User: Which surface of the target, hexosaminidase, does this nanobody cover, and with what? Here are the two chains, numbered straight along each sequence rather than by an antibody scheme.
Target, hexosaminidase (possibly one domain of it): MINTVPQIVPQPKSVNFMGRWFSFDGFSNMPCFLVRTFSIPKGSWTIEKVEKQGCGISIEEGKVKIWGNSNIAYATIIQLLMQKKDALPEIVIEESFRFSFRGYHLDIARGGVPTVSTFKDILNWLFLLKYNYFAIYLEDLFP
Starting nanobody: EVQLVESGGGLVQAGGSLRLSCVASGITIGTDVNAWYRQPPGNERDWVATIHQGLTLYADSVKGRFTVSRDNAKNTLYLQMNSLEPEDTATYYCWDLGHMIWGQGTLVTVSS

Co-folded model of the target and the binder:
């Protein structure tokens, strides 16, 4: 089996990888906008929100449990899906965020305005990288 | 002066491999989000792969065949392309989010 510990960004508080990967055929109940945005297949796996301290995910065969901030949890699931084809690891991840603020500043005055398509890619990446604030610098507009 | 310069493109037969390079000058690559895009002939530019802080992300059409990486000492982004298909024929561009800049591209042609 592949024994490399999955990468998660930003670095979680803890990662407990059990050393195995499950075949993944898709989720039956992932929110539709995430399915559409990230092309996630529909299948037999389920996501269950549970009551637990902090923020994190737990993956066992056929089921992902999430707690705390759902957007952070979904971002972590999708990061894992985008690393290995048709597989999810047996893993427990405890995130360092509960009400964290994480901002990104984009300076378009130097590089120009992105196309709509590129701008959508930027927003998707910011979601996956767990940013929750986005600011655009327009310095050249203030002579 | 800030620029990105792609290289490594060329003609290759289906099933073959190529490694593209993107050398940055005037900026440090890999400290922000970096990506590869491609523009097939007569089509719009499509996202291919992204790298940030060790996390690598791939479009479904290339997942398992392409690998994005970087070399900090050389300030260079790489795209290793294996099991190439004619549908991979395109001009490949590297991109840096922090400076919103593109390279001039390198042409990859995959013959059947």

Expert: It covers a largely greasy patch with a polar rim. On the target, W125 sits in a helix with I122 and L129 nearby, and M82 lies on another helix. Strand residues Y104 and L106 line one side, while Q7, V9, K84, K85 and Y131 lie in surrounding loops. From the binder, CDR1 brings D32, V33 and A35, CDR2 runs from T50 to L57, and CDR3 supplies W95, L97 and M100. Framework residues Y37 and W47 also touch W125. The complexes are modelled and binding is judged from those models, so nothing here is a laboratory measurement.

User: What consequence does the triple mutation T56E, L57D, L97M have for binding? The first two are in CDR2, the third in CDR3.

Expert: Binding is predicted to become weaker, so the starting design stays the working design. L57 packs against the target's M82, and L97 against its Y104, L106 and I122; T56 makes only slight contact with M82 and Q83. The mutant has no reliable predicted placement, so its new contacts can't be read. A charged aspartate probably suits the oily M82 poorly, but the three changes aren't separated.

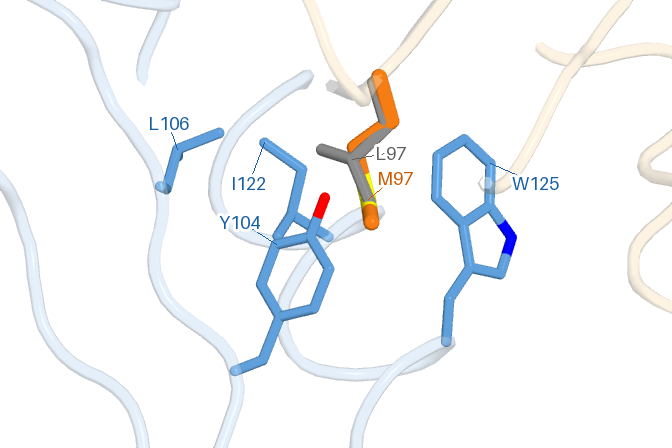
L97M, with the new methionine in orange laid over the earlier pose, the old leucine in gray and target residues Y104, L106, I122 and W125 in blue. Only one of the repeated predictions is pictured each time, with dashes for its possible hydrogen bonds; the text goes by what most predictions agree on, which may be fewer bonds.

User: Kindly let me know what you would expect L57M alone, in CDR2, to do to the strength of binding.

Expert: Probably strengthen it, on the predictions, and L57M joins the working design. L57 packs on the target's M82; M57 keeps that contact and adds L128. W47 of the binder loses its packing on M82 in exchange. The likely benefit is a side chain that remains non-polar while touching a second hydrophobic residue.

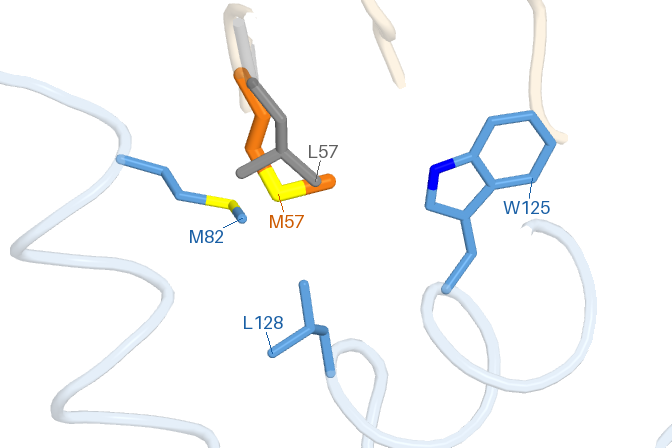
L57M beside target residues M82, W125 and L128.

User: Would A35L in CDR1, Q53T in CDR2 and G98M in CDR3 together leave the binder binding any differently from the working design?

Expert: Yes, much more weakly by prediction, and the working design is unchanged. A35 packs on the target's W125, Q53 packs on V9, and G98 only grazes Y104. The model can't place the triple mutant dependably, so there are no trustworthy new contacts to compare. The bulkier leucine may fit poorly beside W125, though nothing here isolates it from the other two mutations.

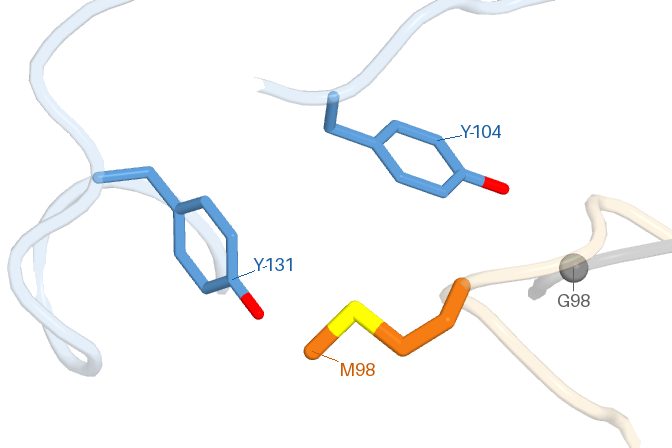
G98M near target residues Y104 and Y131.

User: What consequence do T50L and L55Y in CDR2, with M100Q in CDR3, have for binding?

Expert: Binding is predicted to become weaker, and the design is set aside. T50 both hydrogen-bonds to and packs on the target's W125. L55 rests against Q7, V9, Q79 and Q83, and M100 against L106, P114 and I122. The mutant's position is too uncertain to show what replaces these contacts. T50L does remove a hydroxyl group that can serve W125, which may contribute, but the share of each mutation is unknown.

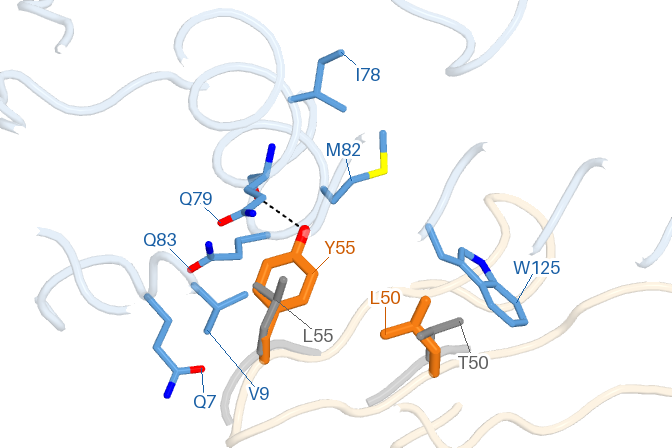
T50L and L55Y, with target residues Q7, V9, I78, Q79, M82, Q83 and W125.

User: What would you expect Q53E, a single change in CDR2, to do to the strength of binding, if anything?

Expert: Probably nothing; the predicted strength is about the same, and Q53 stays. Q53 packs on the target's V9, and so does E53. The two side chains are similar in size, which may be why the contact survives. The added negative charge gains no recorded partner.

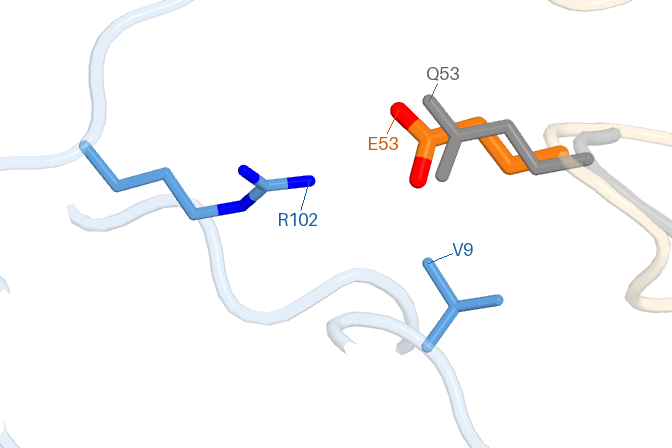
Q53E near target residues V9 and R102.

User: Would D32H in CDR1, G54Q in CDR2 and M100N in CDR3 leave the binder binding any differently?

Expert: No, essentially no differently according to the predictions, so none of the three is carried forward. D32 hydrogen-bonds to and packs on the target's Y104, whereas H32 holds no lasting contact. Q54 packs on Q7, which G54 hardly reaches. M100 gives up P114 and I122, but N100 keeps L106, adds G111 and hydrogen-bonds to the backbone of D107 and G112. The gains and losses may offset each other.

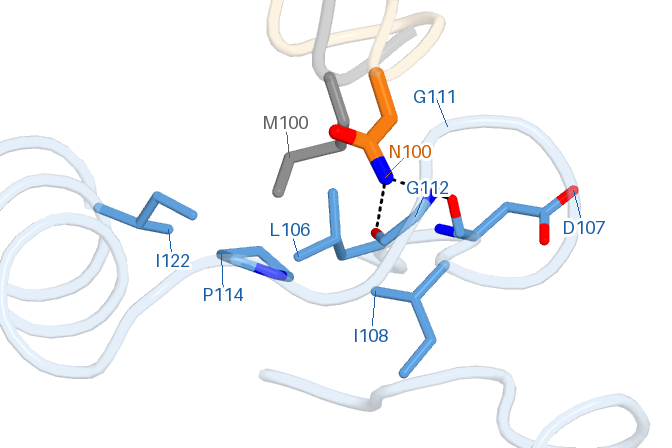
M100N among target residues L106, D107, I108, G111, G112, P114 and I122.

User: Then what consequence does M100N have by itself?

Expert: Binding is predicted to become stronger, and N100 enters the working design. M100 packs on the target's L106, P114 and I122. N100 keeps L106, touches G111, and forms the same hydrogen bonds to the backbone of D107 and G112; the binder's K63 loses its packing on K85. A polar amide probably suits this spot because it can pair with exposed backbone. Since this gain vanishes in the triple mutant, D32H, G54Q or both probably cost something there.

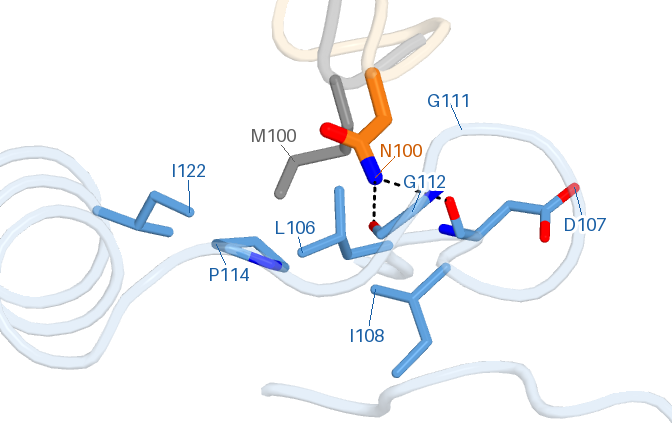
M100N as a single mutation, with target residues L106, D107, I108, G111, G112, P114 and I122.

User: Kindly let me know what you would expect from D32H in CDR1 with H52A and Q53Y in CDR2.

Expert: They probably weaken binding, by prediction, and the working design stands. A52 still packs on the target's L129 as H52 does, and Y53 still packs on V9 as Q53 does. H32, however, loses D32's hydrogen bond and packing with Y104. Elsewhere, A35 and Y37 lose their packing on W125, and T50 its hydrogen bond there, while V33 gains L129 and W102 gains T118. The lost polar contacts may outweigh the gains, but no single mutation can be blamed.

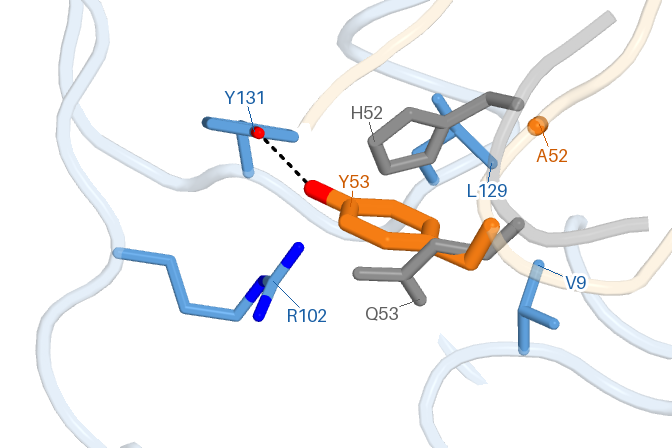
H52A and Q53Y near target residues V9, R102, L129 and Y131.

User: Would M57R, back in CDR2, leave the binder binding any differently from the working design?

Expert: Yes, much more weakly by prediction, and M57 is kept. M57 packs on the target's M82. With R57 the model no longer settles on a dependable arrangement, so no replacement contact can be named. This is a single mutation, so the predicted loss belongs to it: a positive charge is probably a poor match for this hydrophobic spot.

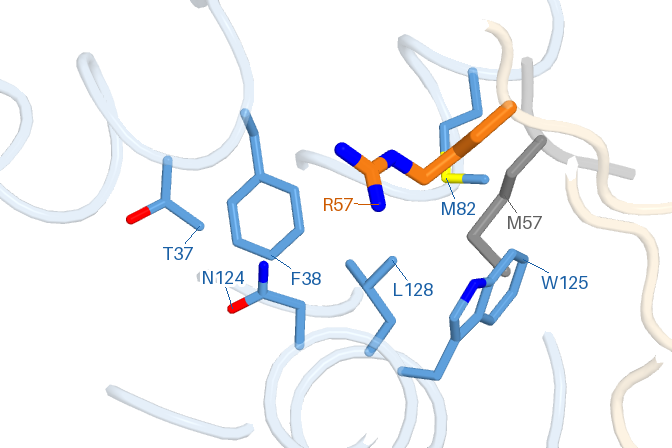
M57R near target residues T37, F38, M82, N124, W125 and L128.

User: What consequence does G30S in CDR1 have when combined with Q53E in CDR2?

Expert: Binding is predicted to become stronger, and both mutations join the working design. The direct contacts don't explain why. Neither G30 nor S30 holds the target, and E53 touches V9 more lightly than Q53 does. The whole pose shifts: Y37 gains a hydrogen bond to the target's W125, W47 packs on M82, and V33 moves its packing from W125 to L129. D32 loses its packing on Y104, and A35 its packing on W125. The credit belongs to the pair, as Q53E alone changes little in the earlier design.

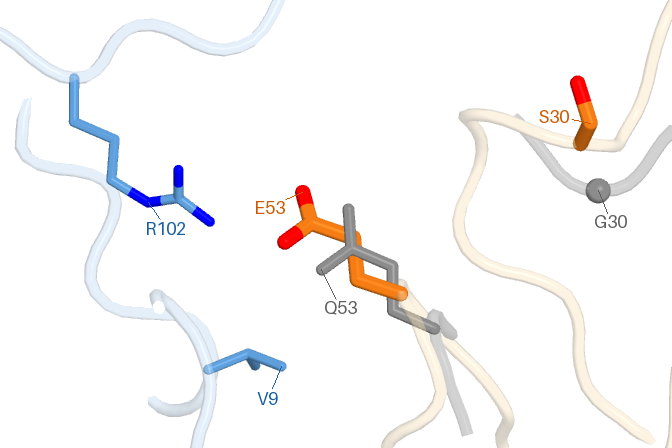
G30S and Q53E, with target residues V9 and R102.

User: What would you expect H52Y, in CDR2, to do to the strength of binding?

Expert: Probably strengthen it, on the predictions, so Y52 is carried forward. H52 packs on the target's L129. Y52 keeps that contact, adds packing on V9 and hydrogen-bonds to Y131. A larger aromatic side chain with a hydroxyl group plausibly serves both the greasy and the polar neighbors.

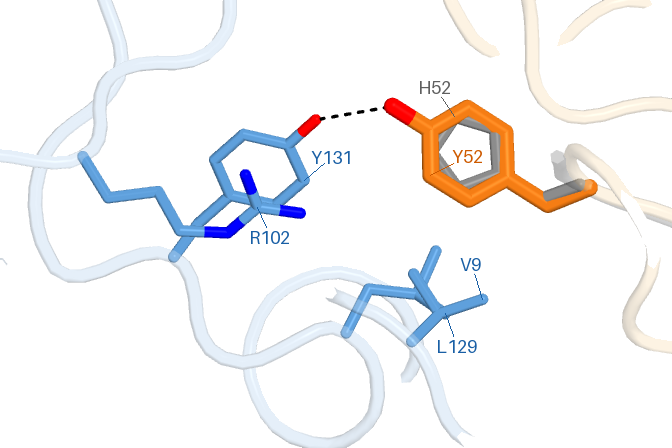
H52Y near target residues V9, R102, L129 and Y131.

User: Would D32H in CDR1, E53L in CDR2 and G98Q in CDR3 leave the binder binding any differently?

Expert: Yes, much more weakly by prediction, and all three are dropped. H32 loses D32's hydrogen bond to the target's Y104, and L53 loses E53's packing on V9. G98 shares a backbone-to-backbone hydrogen bond with D107; Q98 only brushes Y104, H105 and Y131. Y37 and Y52 also lose their hydrogen bonds to W125 and Y131, and M57 its packing on Q79. The broad loss of polar contacts probably matters, but the mutations can't be ranked.

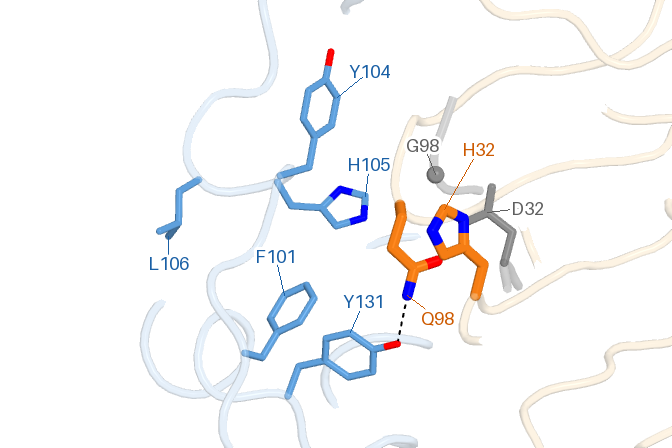
D32H and G98Q near target residues F101, Y104, H105, L106 and Y131.

User: What consequence does G98Q have on its own?

Expert: None is predicted; binding is about the same, and G98 remains. Q98 retains the backbone pairing with the target's D107. It also packs on Y104 and makes a hydrogen bond to it from its own backbone. Those extra contacts bring no clear predicted gain, and the contacts don't say why.

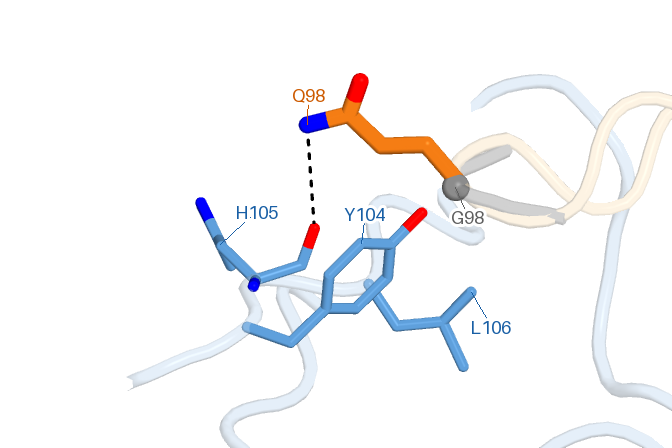
G98Q alone, with target residues Y104, H105 and L106.

User: Kindly let me know what you would expect V33L in CDR1, E53D in CDR2 and L97Y in CDR3 to do together.

Expert: They probably weaken binding a great deal, by prediction, so the working design is unchanged. L33 packs on the target's W125 instead of V33's L129, while D53 still packs on V9. Y97 keeps Y104 and I122 but trades W125 for L126. N100 gains L106, yet Y37 loses its hydrogen bond to W125, W47 its packing on M82, and L55 its packing on Q7. The bulkier, more polar tyrosine may suit the L97 site poorly, though the trio leaves that unproven.

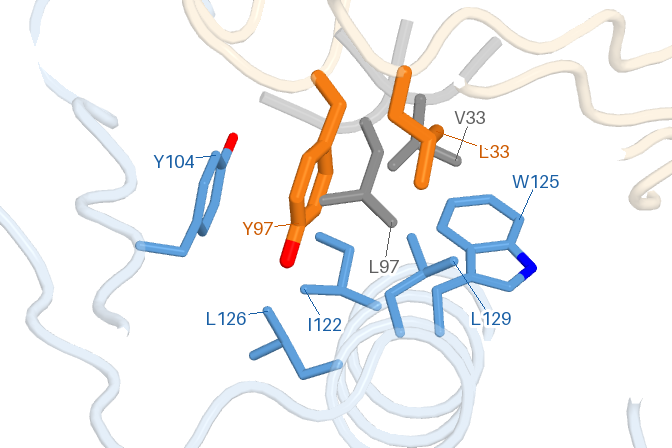
V33L and L97Y near target residues Y104, I122, W125, L126 and L129.

User: Would G54S in CDR2 with L97P in CDR3 leave the binder binding any differently from the working design?

Expert: Yes, much more weakly by prediction, and neither is kept. S54 actually gains a hydrogen bond and packing with the target's Q7. P97 only skims Y104, L106 and W125, where L97 packs on Y104, I122 and W125. V33, A35 and Y37 gain packing on W125, but Y37's hydrogen bond there, Y52's to Y131 and W47's packing on M82 disappear. Proline's smaller side chain may fill the L97 site poorly, making L97P the likelier problem, but the pair isn't separated.

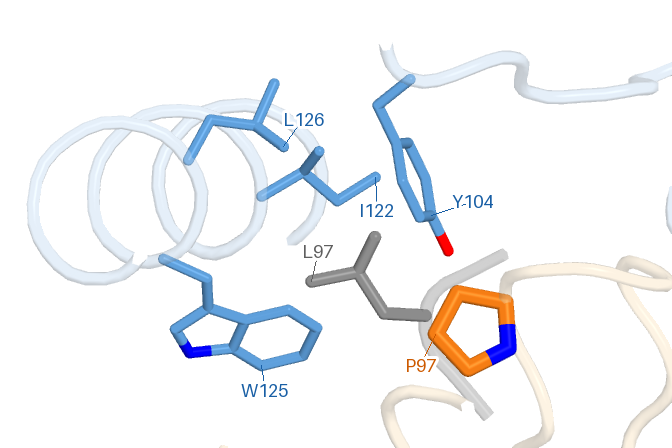
L97P near target residues Y104, I122, W125 and L126.

User: What consequence do T50S and Y52D, both in CDR2, have for binding?

Expert: Binding is predicted to become much weaker, and the working design keeps T50 and Y52. S50 still packs on the target's W125, as T50 does. D52 has only faint contact with V9, R102 and L129, losing Y52's firm packing and its hydrogen bond to Y131. M57 also loses Q79, and L97 loses W125. A short, charged side chain probably makes a poor substitute for tyrosine here, though T50S may contribute.

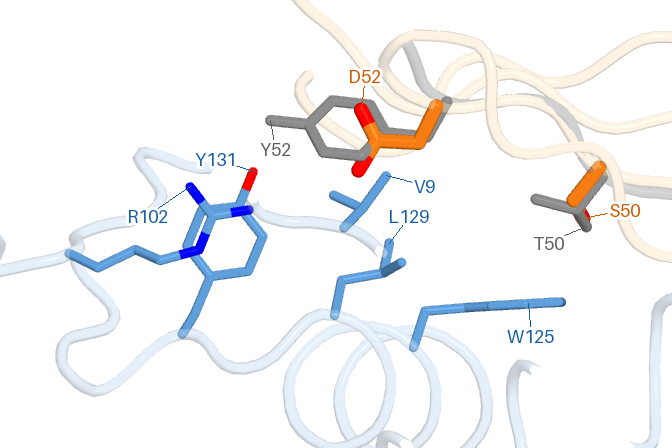
T50S and Y52D near target residues V9, R102, W125, L129 and Y131.

User: What would you expect Y52A and G54E in CDR2, with G98Q in CDR3, to do to the strength of binding?

Expert: Probably strengthen it, on the predictions, and all three enter the working design. A52 keeps packing on the target's L129 but gives up V9 and Y131. Q98 now hydrogen-bonds to Y131, and E54 packs on Q7, which G54 barely meets. L97 gains a backbone hydrogen bond to Y104 but loses packing on W125; W102 gains T118. D32 loses its hydrogen bond to Y104, and H99 its packing on D107. Q98 may compensate for the missing tyrosine at Y131, but the gain belongs to the combination.

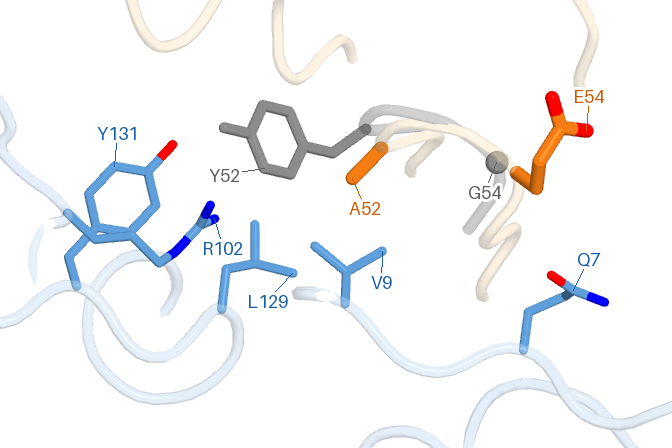
Y52A and G54E near target residues Q7, V9, R102, L129 and Y131.

User: Which design is the overall best, then?

Expert: This last one. It carries G30S, H52A, Q53E, G54E, L57M, G98Q and M100N, and is predicted to bind far more strongly than the start, with a confidently modelled interface. Whether it really binds is unknown.
Best design: EVQLVESGGGLVQAGGSLRLSCVASGITISTDVNAWYRQPPGNERDWVATIAEELTMYADSVKGRFTVSRDNAKNTLYLQMNSLEPEDTATYYCWDLQHNIWGQGTLVTVSS

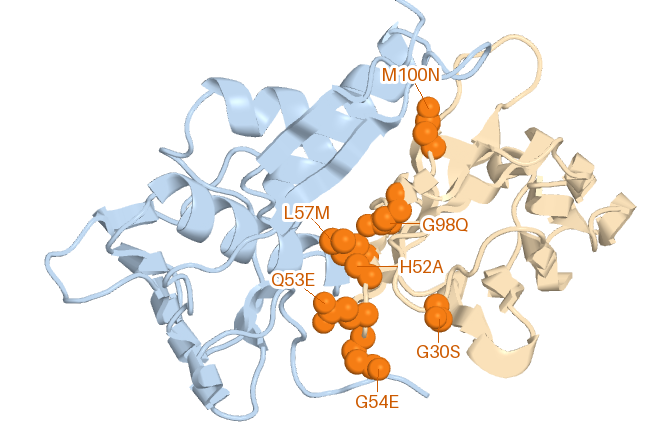
The whole final complex, with the target in pale blue, the binder in pale orange and the side chains that differ from the start as orange spheres.

User: So what does this target want from a binder?

Expert: The predictions favor a hydrophobic center with selected polar contacts around it. Position 57 gives the clearest lesson: methionine suits the target's M82 region, and arginine is strongly disfavored. Aspartate also appears there in a weaker design, though not alone. At position 100, asparagine is favored because it can reach the target's backbone at D107 and G112; glutamine's failure came in a group, so it isn't ruled out.

Keep leucine at 97, facing Y104 and I122. Designs with methionine, tyrosine or proline there all do worse, always alongside other changes. W95, W47 and Y37 support the center around W125, and T50 is worth keeping, since both designs that replace it are weaker. L55 covers Q7, V9, Q79 and Q83, and its one replacement, tyrosine, comes in a weaker group.

Position 52 depends on its surroundings. Tyrosine improves on histidine by itself, yet alanine works when glutamate is at 54 and glutamine at 98. Aspartate at 52 looks unwise, with some doubt because T50S came with it. Glutamine at 98 is neutral alone, so its value seems to depend on its partners. Glutamate at 53 is likewise neutral alone and favorable beside S30.

D32H never appears in an improved design, but the best design also lacks D32's hydrogen bond to Y104, so that bond isn't essential. Above all, avoid putting charge against the greasy M82 region, and judge rim mutations together with their neighbors.